# Designing a minibinder against a DUF3710 domain-containing protein

A tryptophan, with its broad double ring, is the most distinctive residue of the site we examine. It sits on a strand of our target, a DUF3710 domain-containing protein.

Target sequence: MLLTDASEPRALRLDIGAATAGAAPAVTVEAVDGDRSWTLTAPVLTVEEATELAAWLAGLAGDLTLGADEWAALTFTEPVLSLSGRRIPGGGVEVRVAVLGMRAPGAPPGDTTDVVVGLRLTDEDVRDAAVALAGEAARRS

Starting binder, 77 residues: MDFLNEIREYLRRNGVSEDIIDKVIRIVEYYTSPLKNPGDKINFEFQLPGKILFIYVILEEDYDTGKLKFVVKIELR

This is the structural model for those sequences.
Amino acid sequence: MLLTDASEPRALRLDIGAATAGAAPAVTVEAVDGDRSWTLTAPVLTVEEATELAAWLAGLAGDLTLGADEWAALTFTEPVLSLSGRRIPGGGVEVRVAVLGMRAPGAPPGDTTDVVVGLRLTDEDVRDAAVALAGEAARRS
Amino acid sequence: MDFLNEIREYLRRNGVSEDIIDKVIRIVEYYTSPLKNPGDKINFEFQLPGKILFIYVILEEDYDTGKLKFVVKIELR
Repeated sequence: MLLTDASEPRALRLDIGAATAGAAPAVTVEAVDGDRSWTLTAPVLTVEEATELAAWLAGLAGDLTLGADEWAALTFTEPVLSLSGRRIPGGGVEVRVAVLGMRAPGAPPGDTTDVVVGLRLTDEDVRDAAVALAGEAARRS
Repeated sequence: MDFLNEIREYLRRNGVSEDIIDKVIRIVEYYTSPLKNPGDKINFEFQLPGKILFIYVILEEDYDTGKLKFVVKIELR
């Protein structure tokens, strides 16, 4: 899936690789913030957790039960990837994504950093990302 | 009292590994640091091995000092 900020040069990409039987899939996360970028490839989500993330994103885009200005956080069994989100008054969604232990291009081995990216998204973009991720998760089940 | 230290001590008392505690604290800090107004709040649900960790954080005004403080509720099931 791809989450792209509506106005700023910020994005998060998350791709689910093939799973080995009985193992969590290799998940690739790419974050961009201006001219800076980072990557992590690790088993940070199960297929079931990827489905949960897709449902959570879809809920943010159309969820009438989440109060405006109320932050909802989503975390996983391996607490490396996490998200928080809220609906923006007047429409749209704000999502913050934290990824622990990412690497910049050309960084020495073991030179990692935690990355937090804040994204302002349209309801359509969040919904499209949720559908794309649900499709990836379904193809890996 | 530092609310992050309160979380850390609670998790230690409940036998959570230091590696998991460190990751939880880093995540909670990243998502609570942007909160600026009284009544700002966030909840967390960490799916730990064999347990679910609930953390509720709210930013409140401390009338004794005139400063803002974080108040936390923690439950491990």

Every structure and outcome here comes from computation, and no affinity has been measured. Each variant makes replacements in the template, the best binder so far. We begin with a template that the prediction cannot place reliably on the target.

## 1. Positions 26, 43, 44 and 46

We change arginine 26 to tryptophan in the binder's second helix, and asparagine 43 to aspartate, phenylalanine 44 to histidine and phenylalanine 46 to glutamine in its first strand. None has an established contact. Do these replacements hurt binding?

Prediction: Yes, they hurt. The variant is not reliably placed either, so contacts cannot tell us why. We keep the template.

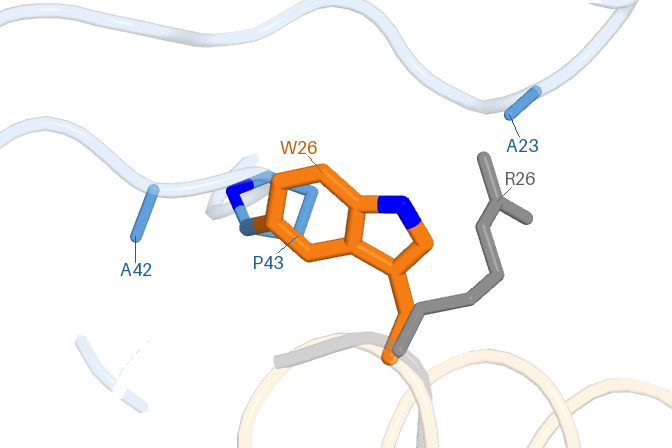
Arginine 26 to tryptophan near the target's Ala23, Ala42 and Pro43, with the old binder laid onto the new pose (old side chain gray, new orange, target residues blue). Each close-up shows one of several predicted models, with close polar atoms joined by dashes; the description keeps to bonds found in a majority of the models.

## 2. Position 23

We change lysine 23 to glutamate, reversing a charge in the second helix that has no known partner. Is there any binding penalty?

Prediction: Yes, a penalty. With both placements uncertain, we cannot blame a particular repulsion. The lysine stays.

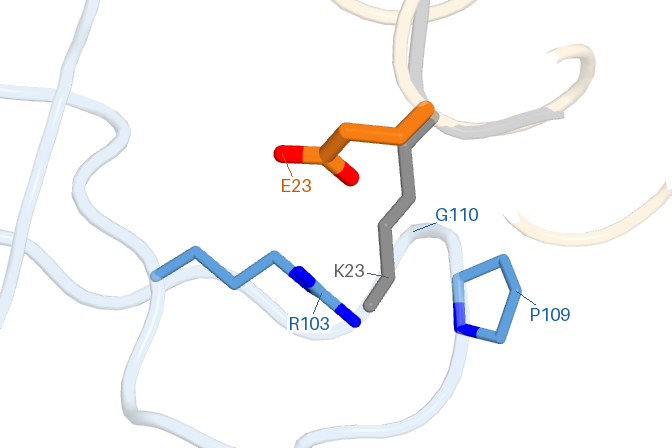
Lysine 23 to glutamate near the target's Arg103, Pro109 and Gly110, with the old binder laid onto the new pose.

## 3. Positions 43 and 45

We change asparagine 43 to leucine and glutamate 45 to leucine, both strand residues without established contacts. If built, would this variant beat the template?

Prediction: Probably not; it would fall short. A greasier strand yields no dependable placement, and we discard both replacements.

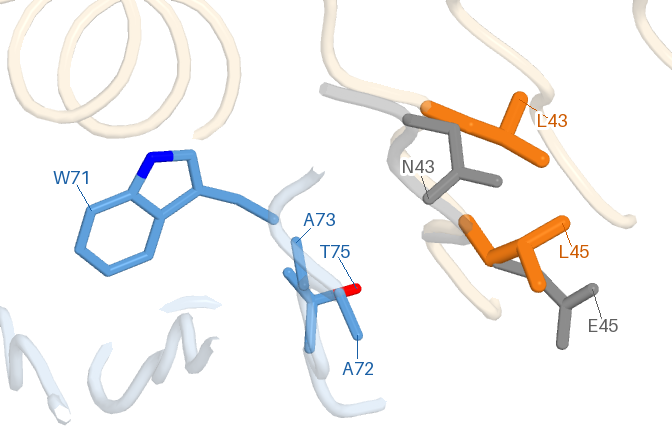
Asparagine 43 to leucine and glutamate 45 to leucine, with the target's Trp71, Ala72, Ala73 and Thr75.

## 4. Positions 30 and 31

We change tyrosine 30 to phenylalanine and tyrosine 31 to asparagine. Neither helix residue has a known partner. A quick check: gain, loss, or wash?

Prediction: A wash. Removing one hydroxyl and trading the neighboring ring for an amide leaves the placement unresolved. The template stands.

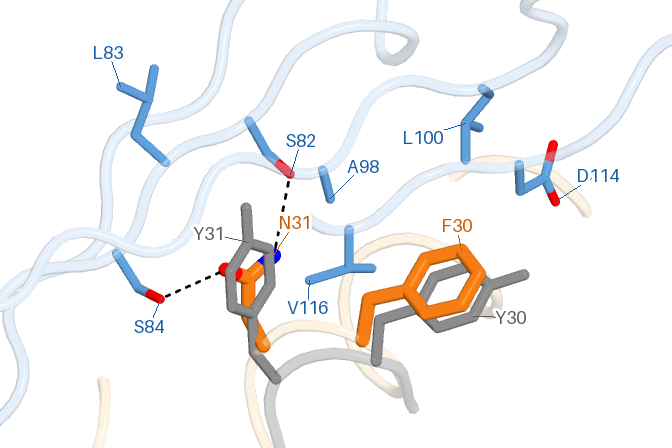
Tyrosine 31 to asparagine and tyrosine 30 to phenylalanine, with the target's Ser82, Ser84, Leu100 and Asp114.

## 5. Position 34

We change proline 34 to leucine in the loop after the second helix, again with no established contacts. Does this variant bind less or more avidly than the template?

Prediction: Less avidly. There is still no trustworthy interface to inspect, though proline's rigidity may help shape the loop. We keep it.

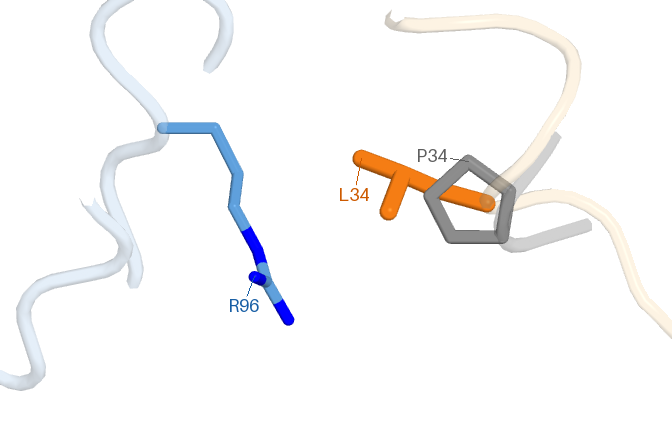
Proline 34 to leucine, with the target's Arg96.

## 6. Position 27

We change isoleucine 27 to asparagine in the second helix, where its partners are unknown. Does this hurt binding?

Prediction: Yes, it hurts. The placement remains uncertain, but a polar amide may be a poor substitute for a hydrophobic side chain here. The isoleucine stays.

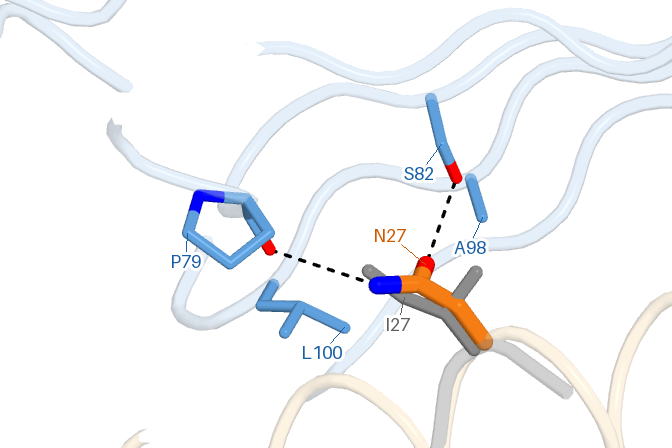
Isoleucine 27 to asparagine, with the target's Pro79, Ser82, Ala98 and Leu100.

## 7. Positions 23, 41, 44 and 46

We change lysine 23 to arginine in the helix, and lysine 41 to leucine, phenylalanine 44 to aspartate and phenylalanine 46 to arginine in the strand. None has a known partner. Is there a binding penalty?

Prediction: Yes, a penalty. No reliable complex emerges to explain it, and we carry nothing forward.

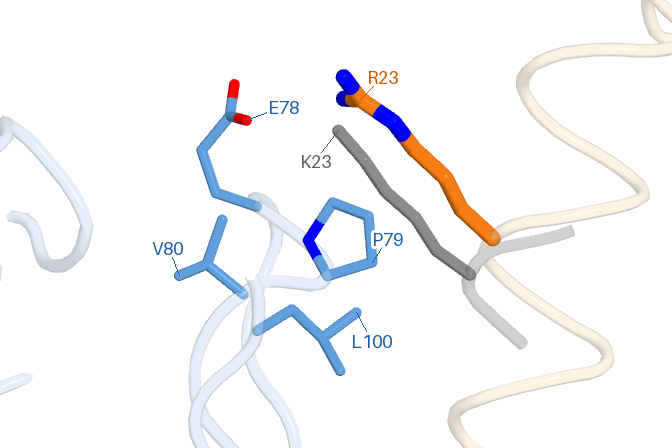
Lysine 23 to arginine, with the target's Glu78, Pro79, Val80 and Leu100.

## 8. Positions 31 and 43

We change tyrosine 31 to asparagine in the helix and asparagine 43 to serine in the strand, both without established contacts. If built, would this variant beat the template?

Prediction: Most likely yes, by a wide margin. The binder now settles into a credible position. Its Asn31 hydrogen-bonds to the target's Ser82 and Ser84, while its Ser43 grazes the target's Trp71 and Ala73.

A small amide plausibly suits those serine hydroxyls better than a bulky ring does. Yet Asn31 brings no gain alongside Phe30 in variant 4, so the credit belongs to the pair. This becomes the template.

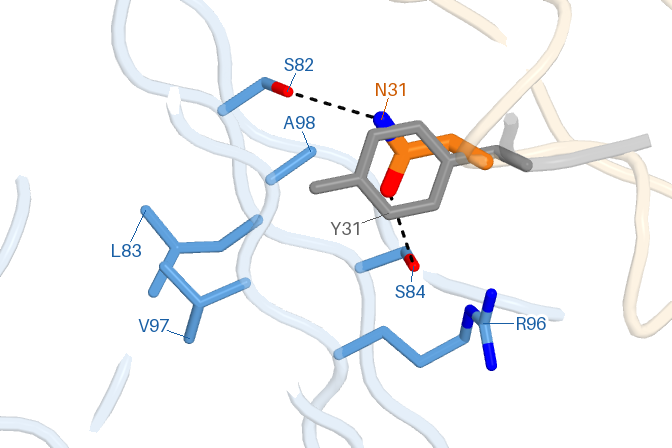
Tyrosine 31 to asparagine, with the target's Ser82, Ser84 and Arg96.

## 9. Positions 26 and 43

We change arginine 26 to asparagine and serine 43 to methionine. The arginine rests against the target's Leu100 and forms a salt bridge with its Asp114; the serine skims its Trp71 and Ala73. Gain, loss, or wash?

Prediction: A large loss. The binder's Asn26 still meets Leu100, but the salt bridge is gone, and its Met43 makes only the same glancing contact. The lost charge pair is a likely cause, though not an isolated one. We keep the template.

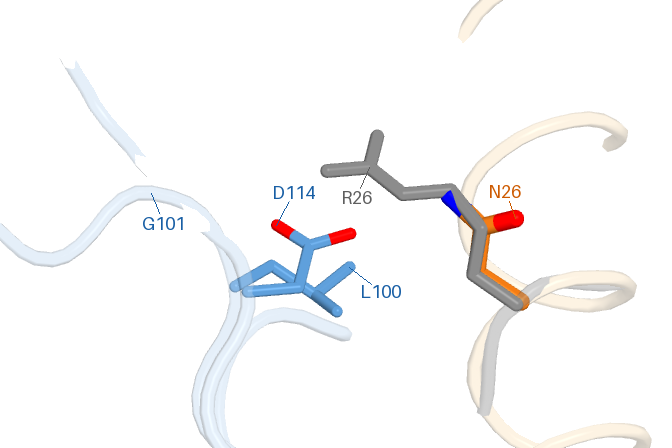
Arginine 26 to asparagine, with the target's Leu100, Gly101 and Asp114.

## 10. Position 44

We change phenylalanine 44 to glutamate. The ring lies against the target's Ala73. Does this variant bind less or more avidly than the template?

Prediction: Far more avidly. The binder's Glu44 still touches Ala73, and the telling changes are elsewhere. Its Ser43 gains backbone hydrogen bonds with the target's Trp71 and Ala73, and its Ile20 reaches the target's Pro79. Meanwhile, the binder's Ile27, Tyr30 and Asn31 give up, respectively, contact with the target's Pro79, contact with Ala98 and the hydrogen bond to Ser84.

Removing the ring may let the strands pair more closely. Histidine and aspartate here belong to losing variants, but those carry other replacements on an unplaced template. Glu44 joins the template.

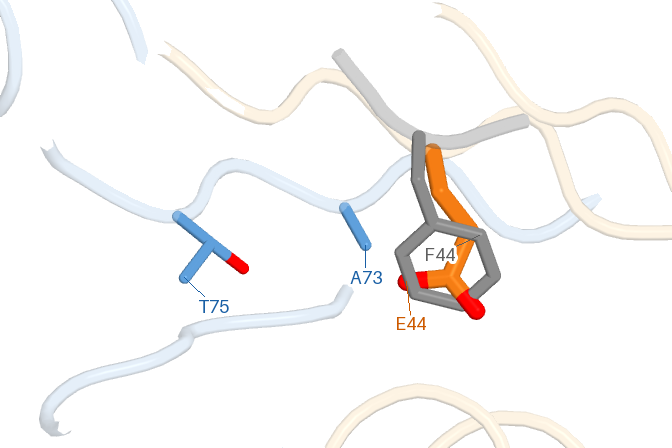
Phenylalanine 44 to glutamate, with the target's Ala73 and Thr75.

## 11. Position 41

We change lysine 41 to arginine. This strand lysine pairs its backbone with the target's Asp69 and Trp71, forms a salt bridge with Asp69 and leans on Glu70. Does the replacement hurt binding?

Prediction: No, binding is essentially unchanged. The binder's Arg41 keeps those contacts and adds a salt bridge with Glu70. Either positive side chain seems to satisfy this acidic patch, and the lysine stays.

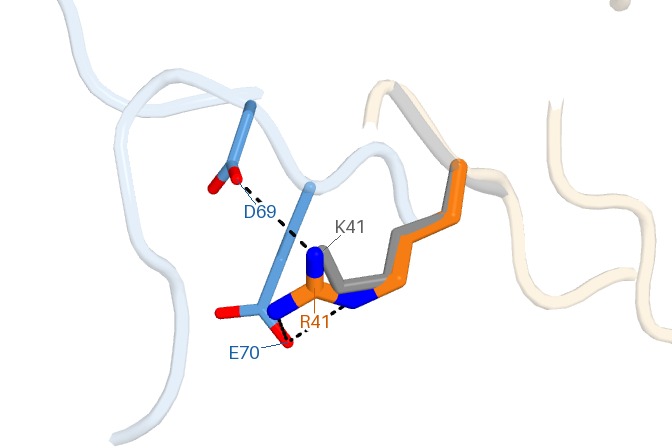
Lysine 41 to arginine, with the target's Asp69 and Glu70.

## 12. Positions 26, 27, 41 and 46

We change arginine 26 to histidine, isoleucine 27 to serine, lysine 41 to serine and phenylalanine 46 to tryptophan. On the target, the arginine engages Leu100 and Asp114, the isoleucine Ser82 and Leu100, the lysine Asp69, Glu70 and Trp71, and the phenylalanine Thr75. Is there a binding penalty?

Prediction: Yes, a heavy one. The binder can no longer be placed reliably. Stripping away salt bridges and hydrophobic contact together could explain that, but we cannot apportion the blame. The template stands.

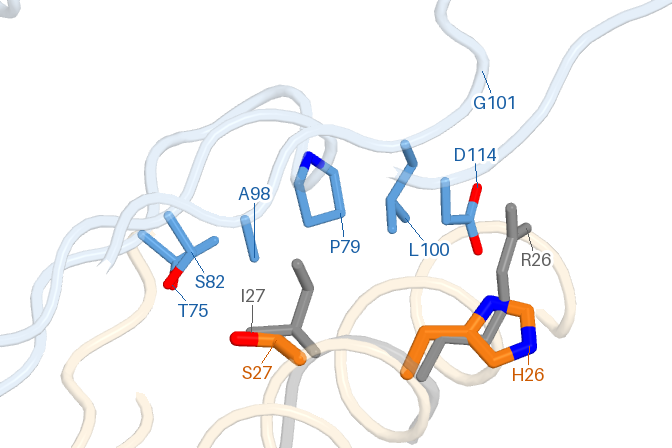
Isoleucine 27 to serine and arginine 26 to histidine near the target's Ser82, Leu100 and Asp114, with the variant laid onto the earlier design's pose.

## 13. Positions 23 and 45

We change lysine 23 to phenylalanine and glutamate 45 to leucine. The lysine forms a salt bridge with the target's Glu78 and touches Pro79, Val80 and Leu100. The glutamate pairs its backbone with the target's Ala73 and Thr75 and rests on Leu74. If built, would this variant beat the template?

Prediction: Probably not; it would fall far short. The placement becomes unreliable, leaving no contacts to explain why. The ring may fit poorly, or leucine may suit this strand badly. We discard both.

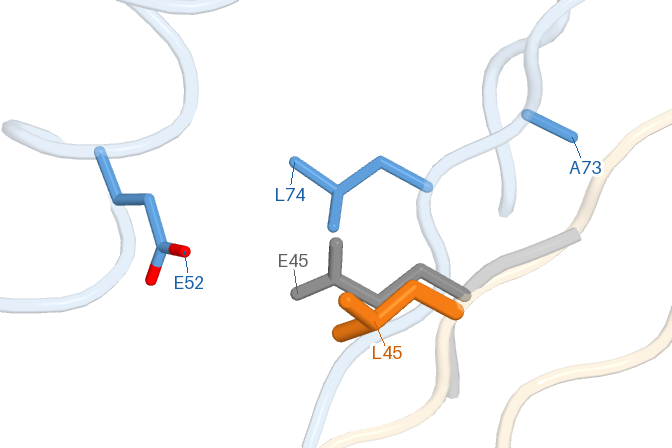
Glutamate 45 to leucine near the target's Glu52, Ala73 and Leu74, with the variant laid onto the earlier design's pose.

## 14. Positions 23, 43, 45 and 47

We change lysine 23 to isoleucine, serine 43 to asparagine, glutamate 45 to isoleucine and glutamine 47 to lysine. Positions 23 and 45 hold the contacts just described, and the serine pairs with the target's Trp71 and Ala73. The glutamine hydrogen-bonds to the target's Glu52, touches Leu74 and Phe76, and pairs with the backbone of Thr75 and Thr77. Gain, loss, or wash?

Prediction: A gain. The binder's Lys47 forms a salt bridge with Glu52 and keeps most of the glutamine's contacts, though not the backbone-to-backbone bond with Thr77. Its Asn43 and Ile45 preserve the strand pairing, with Ile45 against Leu74. Its Ile23 touches only Val80, so the Glu78 salt bridge is evidently dispensable here.

Elsewhere, the binder's Ile27 gains the target's Thr75 and Val80, and its Leu35 reaches Trp71. Its Ile20 leaves Pro79, and its Arg26 and Tyr30 leave Leu100.

The new charge pair may help, as may isoleucine, which favors strands more than leucine does. No replacement is isolated, and all four enter the template.

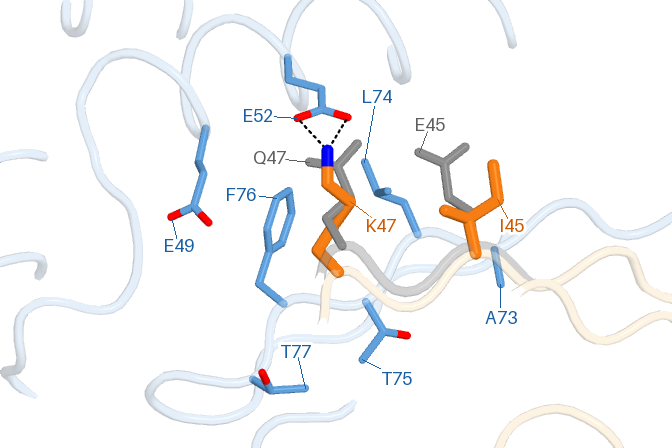
Glutamine 47 to lysine and glutamate 45 to isoleucine, with the target's Glu52, Leu74, Phe76 and Thr77.

## 15. Positions 31 and 42

We change asparagine 31 to phenylalanine and isoleucine 42 to alanine. The asparagine hydrogen-bonds to the target's Ser82, and the strand isoleucine lies against its Trp71 and Ala73. Does this variant bind less or more avidly than the template?

Prediction: Far less avidly. The binder's Phe31 spreads over the target's Ala73, Ser82, Leu83, Ser84 and Arg96 but loses the hydrogen bond, while its Ala42 only brushes Trp71. The binder's Ser33 also loses a hydrogen bond to Arg96, and its Leu35 leaves Trp71. The added ring apparently cannot make up for these losses. We keep the template.

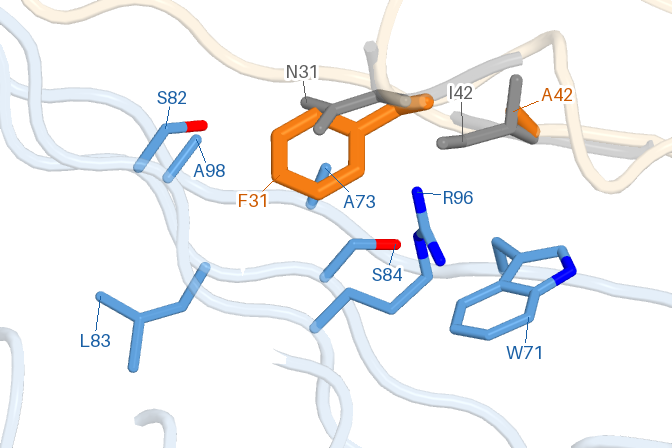
Asparagine 31 to phenylalanine and isoleucine 42 to alanine, with the target's Trp71, Ala73, Ser82 and Arg96.

## 16. Positions 26, 31, 43 and 46

We change arginine 26 to isoleucine, asparagine 31 to glutamine, asparagine 43 to leucine and phenylalanine 46 to glutamine. On the target, these residues respectively form a salt bridge with Asp114, hydrogen-bond to Ser82, pair with Trp71 and Ala73, and touch Thr75. Do the replacements hurt binding?

Prediction: Yes, badly. No dependable placement survives. Losing the arginine's charge again is one suspect among several, and we carry nothing forward.

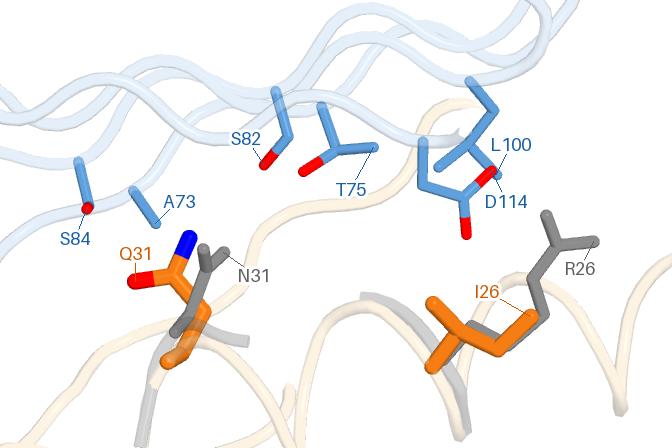
Asparagine 31 to glutamine and arginine 26 to isoleucine near the target's Ser82, Leu100 and Asp114, with the variant laid onto the earlier design's pose.

## What the target wants

The best design is variant 14, predicted to bind far better than the start, through a confidently modelled interface. It differs from the start at Ile23, Asn31, Glu44, Ile45 and Lys47.

Final sequence: MDFLNEIREYLRRNGVSEDIIDIVIRIVEYNTSPLKNPGDKINEIFKLPGKILFIYVILEEDYDTGKLKFVVKIELR

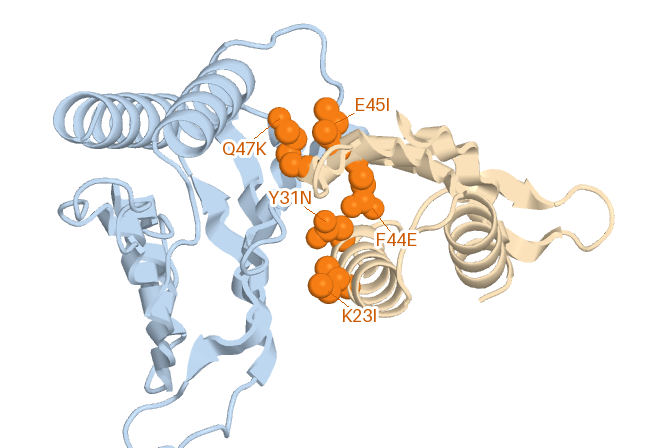
The whole final complex, with the target pale blue, the binder pale orange and side chains that differ from the start as orange spheres.

The predictions favor a binder strand whose positions 41, 43, 45 and 47 pair backbone to backbone with the target's stretch from Asp69 to Thr75. They favor positive charges at both ends: lysine or arginine at 41 for the target's Asp69, and lysine at 47 for its Glu52. Between them, the best design puts isoleucines at 42 and 45 against the target's Trp71 and Leu74, and phenylalanine at 46 against its Thr75. Serine or asparagine serves at 43, and glutamate over phenylalanine at 44 is the clearest single gain.

On the binder's helix, the predictions favor isoleucines at 23 and 27 near the target's Val80, Arg26 and Tyr30 facing its Asp114, and a small amide at 31 for its Ser82. The binder's Ser33 hydrogen-bonds to the target's Arg96, and its Pro34 and Leu35 cover Trp71.

The predictions disfavor a polar residue at 27 and leucine at 34. On evidence from combined replacements, they also caution against removing the arginine at 26, placing a ring at 23 or 31, shrinking 42, and using leucine at 43 or 45.